The target is a toxin from Actinomycetes, or possibly one domain of it.

Target sequence: MRVYILPRVHKRHPELTDEDVLTAFHSVMVDARRNNETWVCIGLDSRGRNVEIVYKQIGEDVLIYHAMTPPTKKIKTELAKRRY

Starting binder, a 93-residue miniprotein: RAALRRSASLRFADGEIITVTLTPRRSRRGDYFRARIRSASSSRLIRSPIPKDAEDRRRRFDRRFRGYLEFLLDQHARRNGSRAGRLVEIIEQ

The predicted pose of the binder on its target:
Amino acid sequence: MRVYILPRVHKRHPELTDEDVLTAFHSVMVDARRNNETWVCIGLDSRGRNVEIVYKQIGEDVLIYHAMTPPTKKIKTELAKRRY
Amino acid sequence: RAALRRSASLRFADGEIITVTLTPRRSRRGDYFRARIRSASSSRLIRSPIPKDAEDRRRRFDRRFRGYLEFLLDQHARRNGSRAGRLVEIIEQ
């Protein structure tokens, strides 16, 4: 499995490094499928921050096209219905 | 030095108790932090890799532990409502 992070993630959220995003993605606490291949999740980054991530599953690979901290109320509410 | 380990039990107004335990672990694929998040109805393990060249492992550990607590407090309140999901007590050990 390869994980790709779109450059716009860092452009829009310079407070997040690749390490931060990858750490959060690999330690997801809760996730949900939005549609087809799109997922939303919350993980903890390398600095212990809660990070929301939106990604697509492409075969065995993952494309992360959105990540930010702190998570938005919308995403936190969406995910609160899931078990952790 | 003493081994890192932290554990806390969060007791909520609805009677739910959630326990978080964080421990550094070693494996052939590398070191990681292992978090166990346990309640009456579930138990979950989350592994977070520790980079080989990671500096200040103690600070990373403490920040991660705090992050789990912050996540659980927020998510429990959102899931169960601010009254029933209100934190009543934290017992750390």

The site on the target includes hydrophobic strand residues (Met29, Val30, Ile42, Leu44), a more polar stretch from Glu19 to Ser27, and a helix bearing Lys76, Leu79 and Ala80, followed by the terminal Tyr84. All structures and outcomes here come from computation, not from measurement. Each design is made from and compared with the reference, the best binder so far.

Q: The binder's strand residue Ser48 grazes target Thr23 and Ser27. Its helix residue Gln75 hydrogen-bonds to the backbone of target Lys76 and Ala80 and rests against Ala80 and Tyr84. Is the S48W/Q75F design predicted to bind worse than the starting reference?

A: Yes, it is worse, and is dropped. Trp48 meets target Ser27 and Leu44, and Phe75 meets Val30, Leu79 and Ala80. These gains may not repay the lost hydrogen bonds and the lost contacts of binder Ile18 and Ile46.

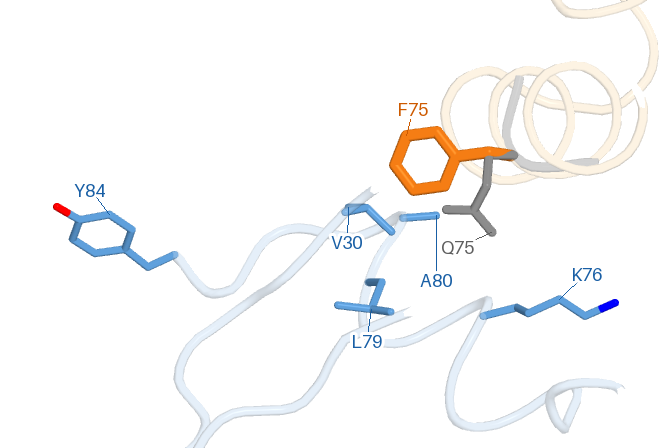
Q75F, with the old side chain gray, the new one orange, and target Val30, Lys76, Leu79, Ala80 and Tyr84 blue. The close-ups each come from a single predicted structure, whose polar contacts are dashed; only those that persist from model to model count as bonds in the text.

Q: On the binder helix, Leu72 joins Gln75 against target Tyr84. Does L72R/Q75S improve predicted binding?

A: No, it makes binding far worse. No reliable complex emerges. Putting a charge at a hydrophobic contact, shortening the hydrogen-bonding side chain, or both could be responsible.

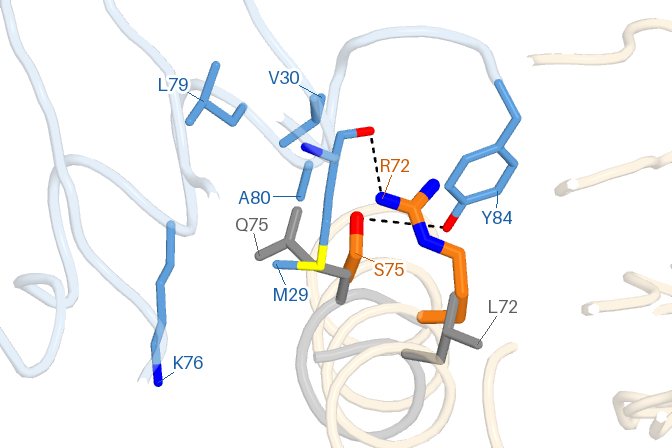
L72R and Q75S near target Met29, Val30, Lys76, Ala80 and Tyr84.

Q: Binder helix residue Arg60 forms a salt bridge with target Glu19, while Gln75 bonds to the target helix backbone. Would R60M/Q75F be expected to make binding worse or better?

A: Better, and this becomes the reference. Phe75 lies against target Val30, Leu79 and Ala80, a patch that plausibly suits a nonpolar ring. Met60 only brushes target Ser46, but binder Pro49 and Pro51 now reach target His26 and Glu19, respectively, suggesting a shift in seating. Neither replacement can be credited alone.

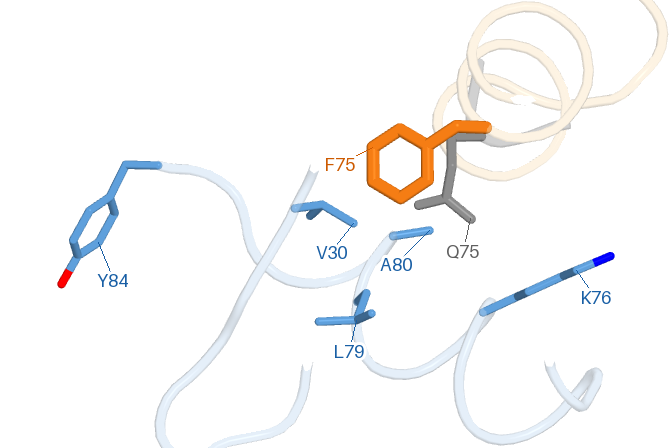
Q75F among target Val30, Lys76, Leu79, Ala80 and Tyr84.

Q: Binder strand residue Pro49 touches target His26. Binder helix residue Arg78 lies against target Ala80 and the like-charged Lys76. Is P49S/R78W predicted to bind worse than the reference?

A: Yes, it is worse. Ser49 holds no lasting contact, whereas Trp78 covers target Lys73, Lys76 and Thr77, hydrogen-bonding to Thr77 and the Lys76 backbone. Losing His26 may outweigh those gains, though the contacts give no clear explanation.

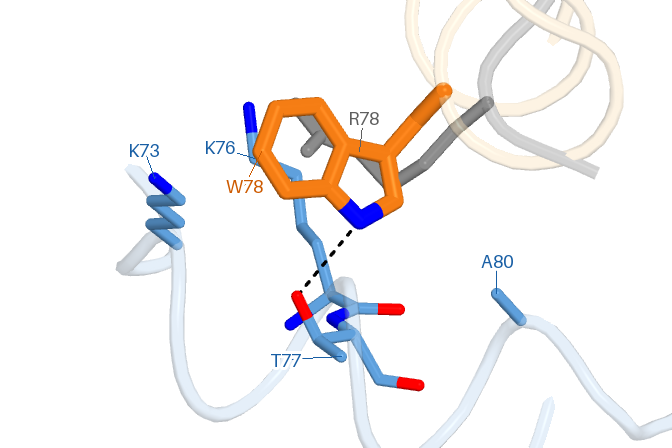
R78W beside target Lys73, Lys76, Thr77 and Ala80.

Q: On the binder helix, Phe71 covers target Met29, Val30, Ile42 and Asn50, and Phe75 covers Val30, Leu79 and Ala80. Does F71R/F75M improve modelled binding?

A: No, it makes binding far worse. Arg71 keeps only target Met29 and Ile42, and Met75 touches Val30 and Tyr84. Flexible chains probably fill this hydrophobic surface less well than rings, and burying arginine's charge is costly.

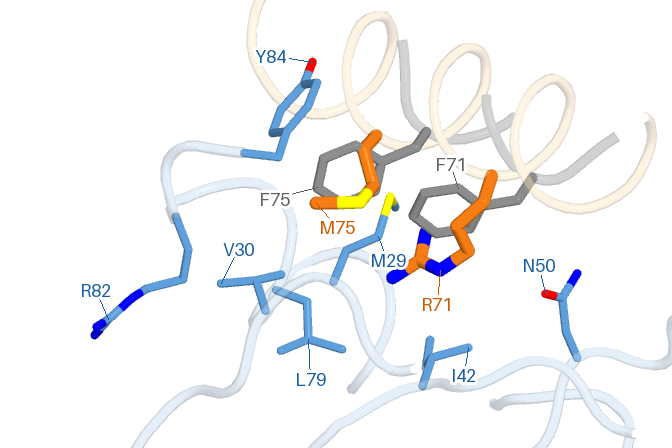
F71R and F75M with target Met29, Val30, Ile42, Leu79 and Tyr84.

Q: Binder Tyr68 rests on target Met29 and Leu44, a helical turn from Phe71 on its hydrophobic patch. Would Y68D/F71W make predicted binding worse or better?

A: Far worse, with no dependable placement of the binder. Aspartate likely suits these nonpolar neighbours poorly, and tryptophan may be too bulky.

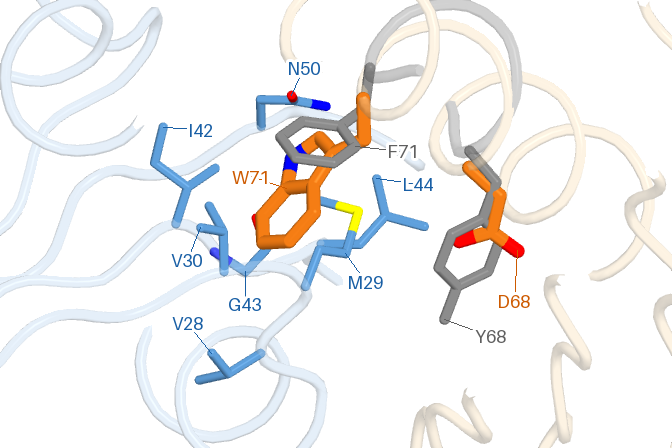
Y68D and F71W laid onto the reference pose, with target Met29, Val30, Ile42 and Leu44.

Q: Binder helix residue Gly67 skims target Leu44, Gly48 and Asn50, while Arg78 lies on target Lys76 and Ala80. Is G67R/R78Q computed to bind worse than the reference?

A: Yes, far worse, and its bound arrangement is uncertain. Glycine may permit a close approach that arginine blocks, although the change at position 78 could also contribute.

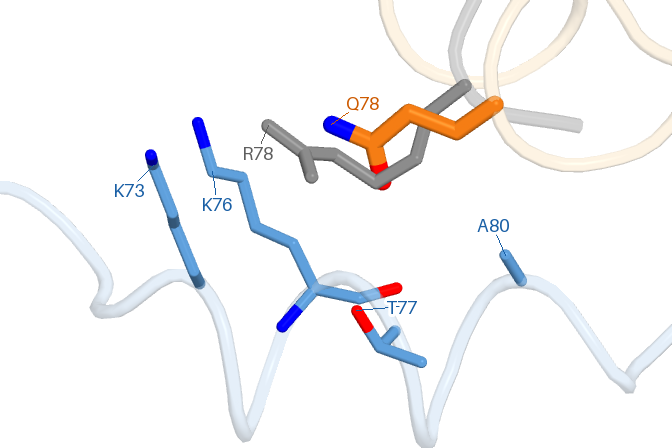
R78Q near target Lys73, Lys76, Thr77 and Ala80.

Q: Binder Gly67 sits close to target Asn50, and Arg78 to target Lys76. Do the smaller replacements G67N/R78A improve predicted binding?

A: No, they make it far worse, again without a credible complex. Even asparagine may crowd position 67. However, both Gly67 designs also remove Arg78, so the cause remains open.

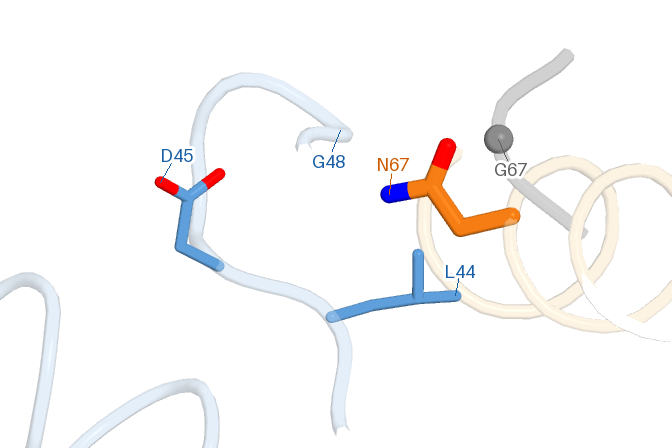
G67N beside target Leu44, Asp45 and Gly48.

Q: On the binder strand, Ile46 contacts target Ser27 and Met29, and Ser48 just reaches Ser27. Would I46L/S48W make modelled binding worse or better?

A: Better, and both replacements are carried forward. Leu46 only grazes target Val28 and Met29, while Trp48 settles on Ser27 and Leu44. Binder Arg64 gains hydrogen bonds to target Ser27 and the Leu44 backbone, though Tyr68 leaves Leu44. Since Trp48 also appears in an earlier, poorer design, its value may depend on Leu46 or Met60.

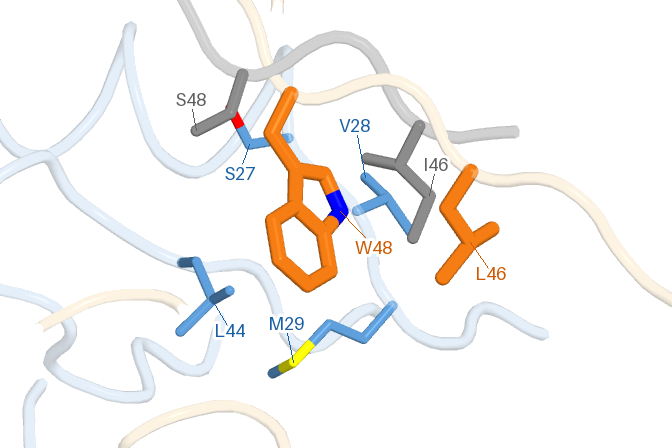
I46L and S48W with target Ser27, Val28, Met29 and Leu44.

Q: Binder Trp48 now lies on target Ser27 and Leu44, and Phe75 on Val30, Leu79 and Ala80. Is W48S/F75Q, which restores the starting residues, predicted to bind worse than the reference?

A: Yes, it is worse. Gln75 recovers its bonds to the target backbone, but Ser48 makes only glancing contact, and binder Arg64 loses its bonds to target Ser27 and Leu44. The aromatic pair that hurts the starting binder helps here, so its surroundings appear to matter.

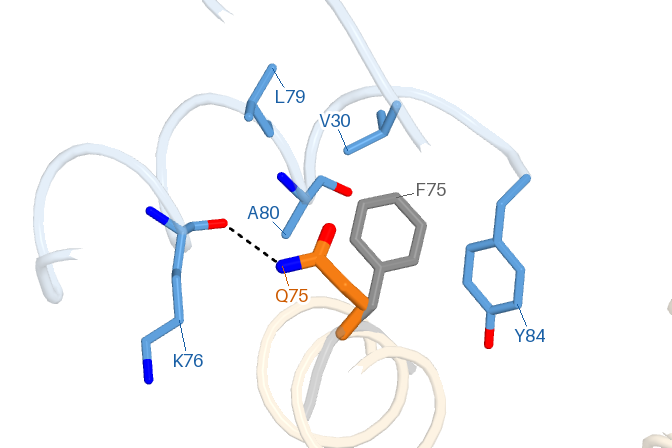
F75Q among target Val30, Lys76, Leu79, Ala80 and Tyr84.

Q: On the binder helix, Arg64 hydrogen-bonds to target Ser27 and the backbone of Leu44 and Asp45, and Tyr68 touches target Met29. Does R64K/Y68H improve computed binding?

A: No, it makes binding far worse, leaving no trustworthy pose. Lysine keeps the charge but probably cannot reproduce the bonds of arginine's branched tip, and histidine offers less nonpolar surface than tyrosine.

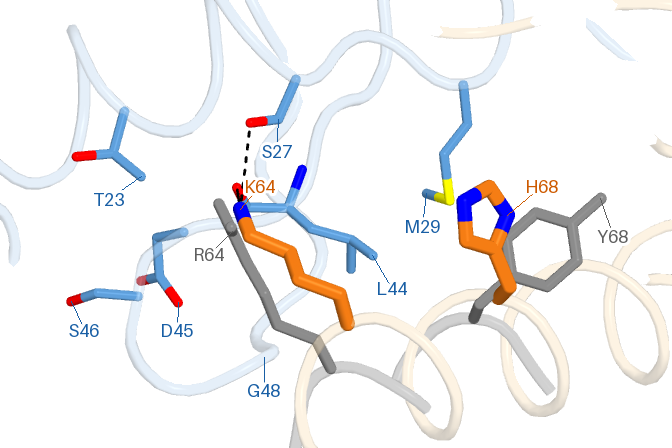
R64K and Y68H with target Ser27, Met29, Leu44 and Asp45.

Q: Binder Pro49 rests on target His26 and Ser27, while Ile90, on another binder strand, has no persistent target contact. Would P49S/I90L make predicted binding worse or better?

A: Better, and this becomes the reference. Ser49 lies against target His26 and hydrogen-bonds with its backbone and with Ser27. Unlike proline, serine has a backbone NH to donate. It makes no such bonds in P49S/R78W, so the remodelled strand may help position it. Leu90 has no lasting target contact, but could act through the fold.

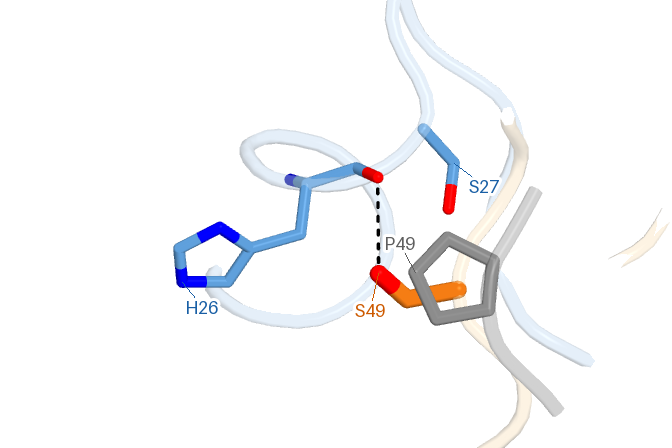
P49S beside target His26 and Ser27.

Q: Binder Tyr68 touches target Met29, and Asp74, further along the helix, forms a salt bridge with target Lys76. Is Y68E/D74Y expected to bind worse than the reference?

A: Yes, far worse, and the binder cannot be reliably placed. Likely costs are a charge beside methionine and the missing salt bridge.

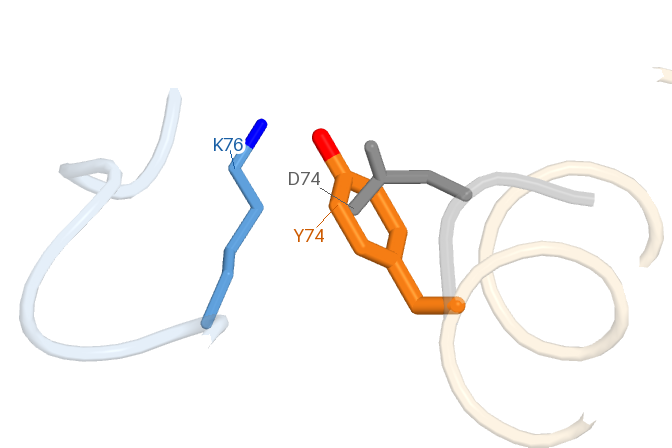
D74Y laid onto the reference pose, beside target Lys76.

Q: Binder Arg64 bonds to target Ser27, Leu44 and Asp45, while Phe71 covers target Met29, Val30 and Ile42. Does R64Q/F71H improve predicted binding?

A: No, it makes binding far worse, with no convincing complex. Glutamine may lack the reach for those bonds, and histidine may be too polar for the hydrophobic patch.

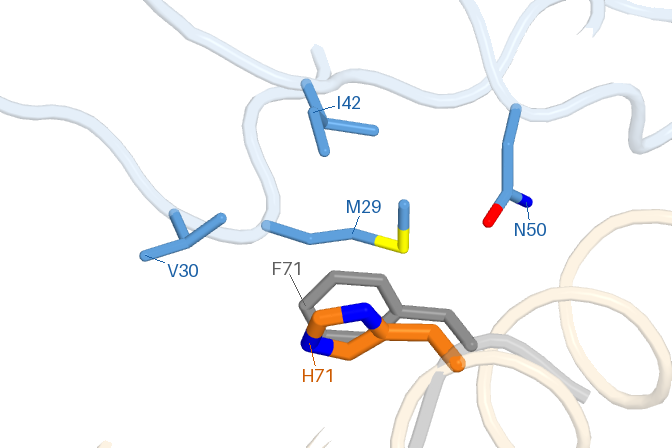
F71H laid onto the reference pose, with target Met29, Val30, Ile42 and Asn50.

Q: Binder Leu46 lightly touches target Val28 and Met29, and binder helix residue Arg63 lies along target Arg47. Would L46A/R63I make modelled binding worse or better?

A: Far worse. Ala46 loses touch with the target, while Ile63 still meets Arg47. Binder Ser49 and Asp74 no longer nestle against target His26 and Lys76, respectively. These modest changes hardly explain so large a drop, though leucine may support the strand's position.

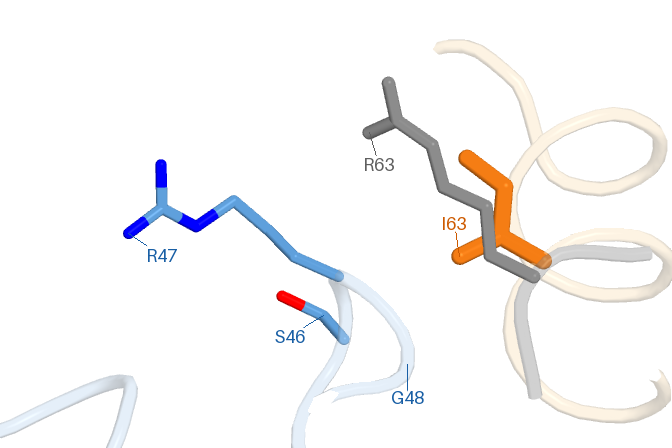
R63I near target Ser46, Arg47 and Gly48.

Q: The reference still has Leu46 near target Val28 and Met29, and Arg63 on target Arg47. Is L46E/R63M predicted to bind worse?

A: Yes, far worse. Glu46 only brushes target Val28, Met63 keeps Arg47, and binder Ser49 and Asp74 lose the same packing as before. Position 46 may need hydrophobic bulk, position 63 may need arginine, or both.

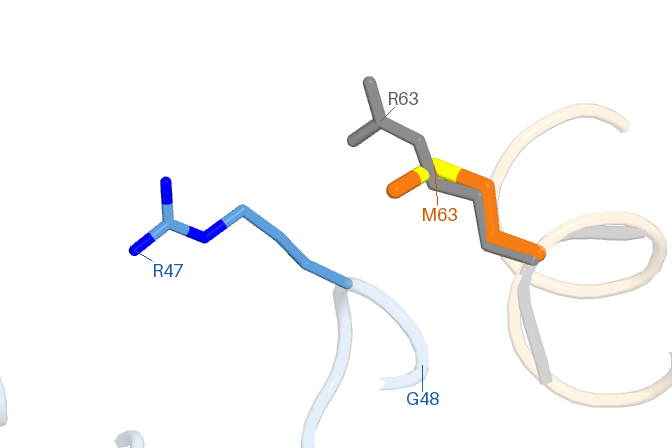
R63M beside target Arg47 and Gly48.

The best design carries I46L/S48W/P49S/R60M/Q75F/I90L. It is predicted to bind far better than the start, with a confidently modelled interface.

Final sequence: RAALRRSASLRFADGEIITVTLTPRRSRRGDYFRARIRSASSSRLLRWSIPKDAEDRRRMFDRRFRGYLEFLLDFHARRNGSRAGRLVELIEQ

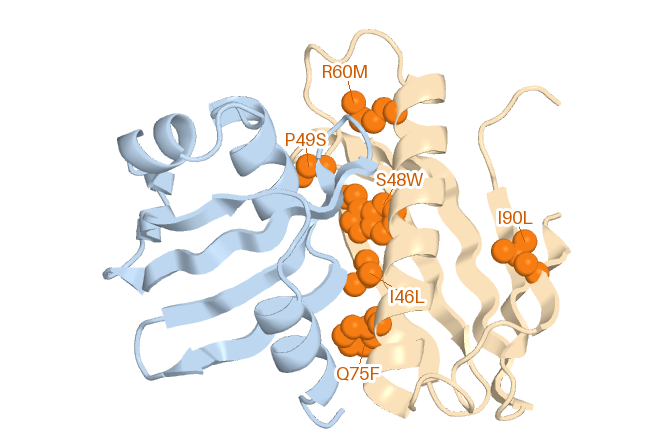
The final complex, with the target pale blue, the binder pale orange, and side chains that differ from the start as orange spheres.

Because the replacements come in pairs, preferences at single positions are inferences. The predictions favor a binder helix with an aromatic face: Tyr68 on target Met29, Phe71 on Met29, Val30 and Ile42, and Phe75 on Val30, Leu79 and Ala80. Around that face, they favor Arg64 bonding to target Ser27 and the Leu44 and Asp45 backbone, glycine at position 67, and Asp74 opposite target Lys76, with binder Arg63 and Arg78 retained. On the binder strand, they favor Leu46, Trp48 over target Ser27 and Leu44, and Ser49 bonding to the target backbone at His26. The choices at binder positions 48, 49 and 75 appear to depend on their surroundings.

The predictions argue against charged or more polar residues at binder positions 68 and 71, a side chain at 67, shorter substitutes for Arg64, and a small or acidic residue at 46.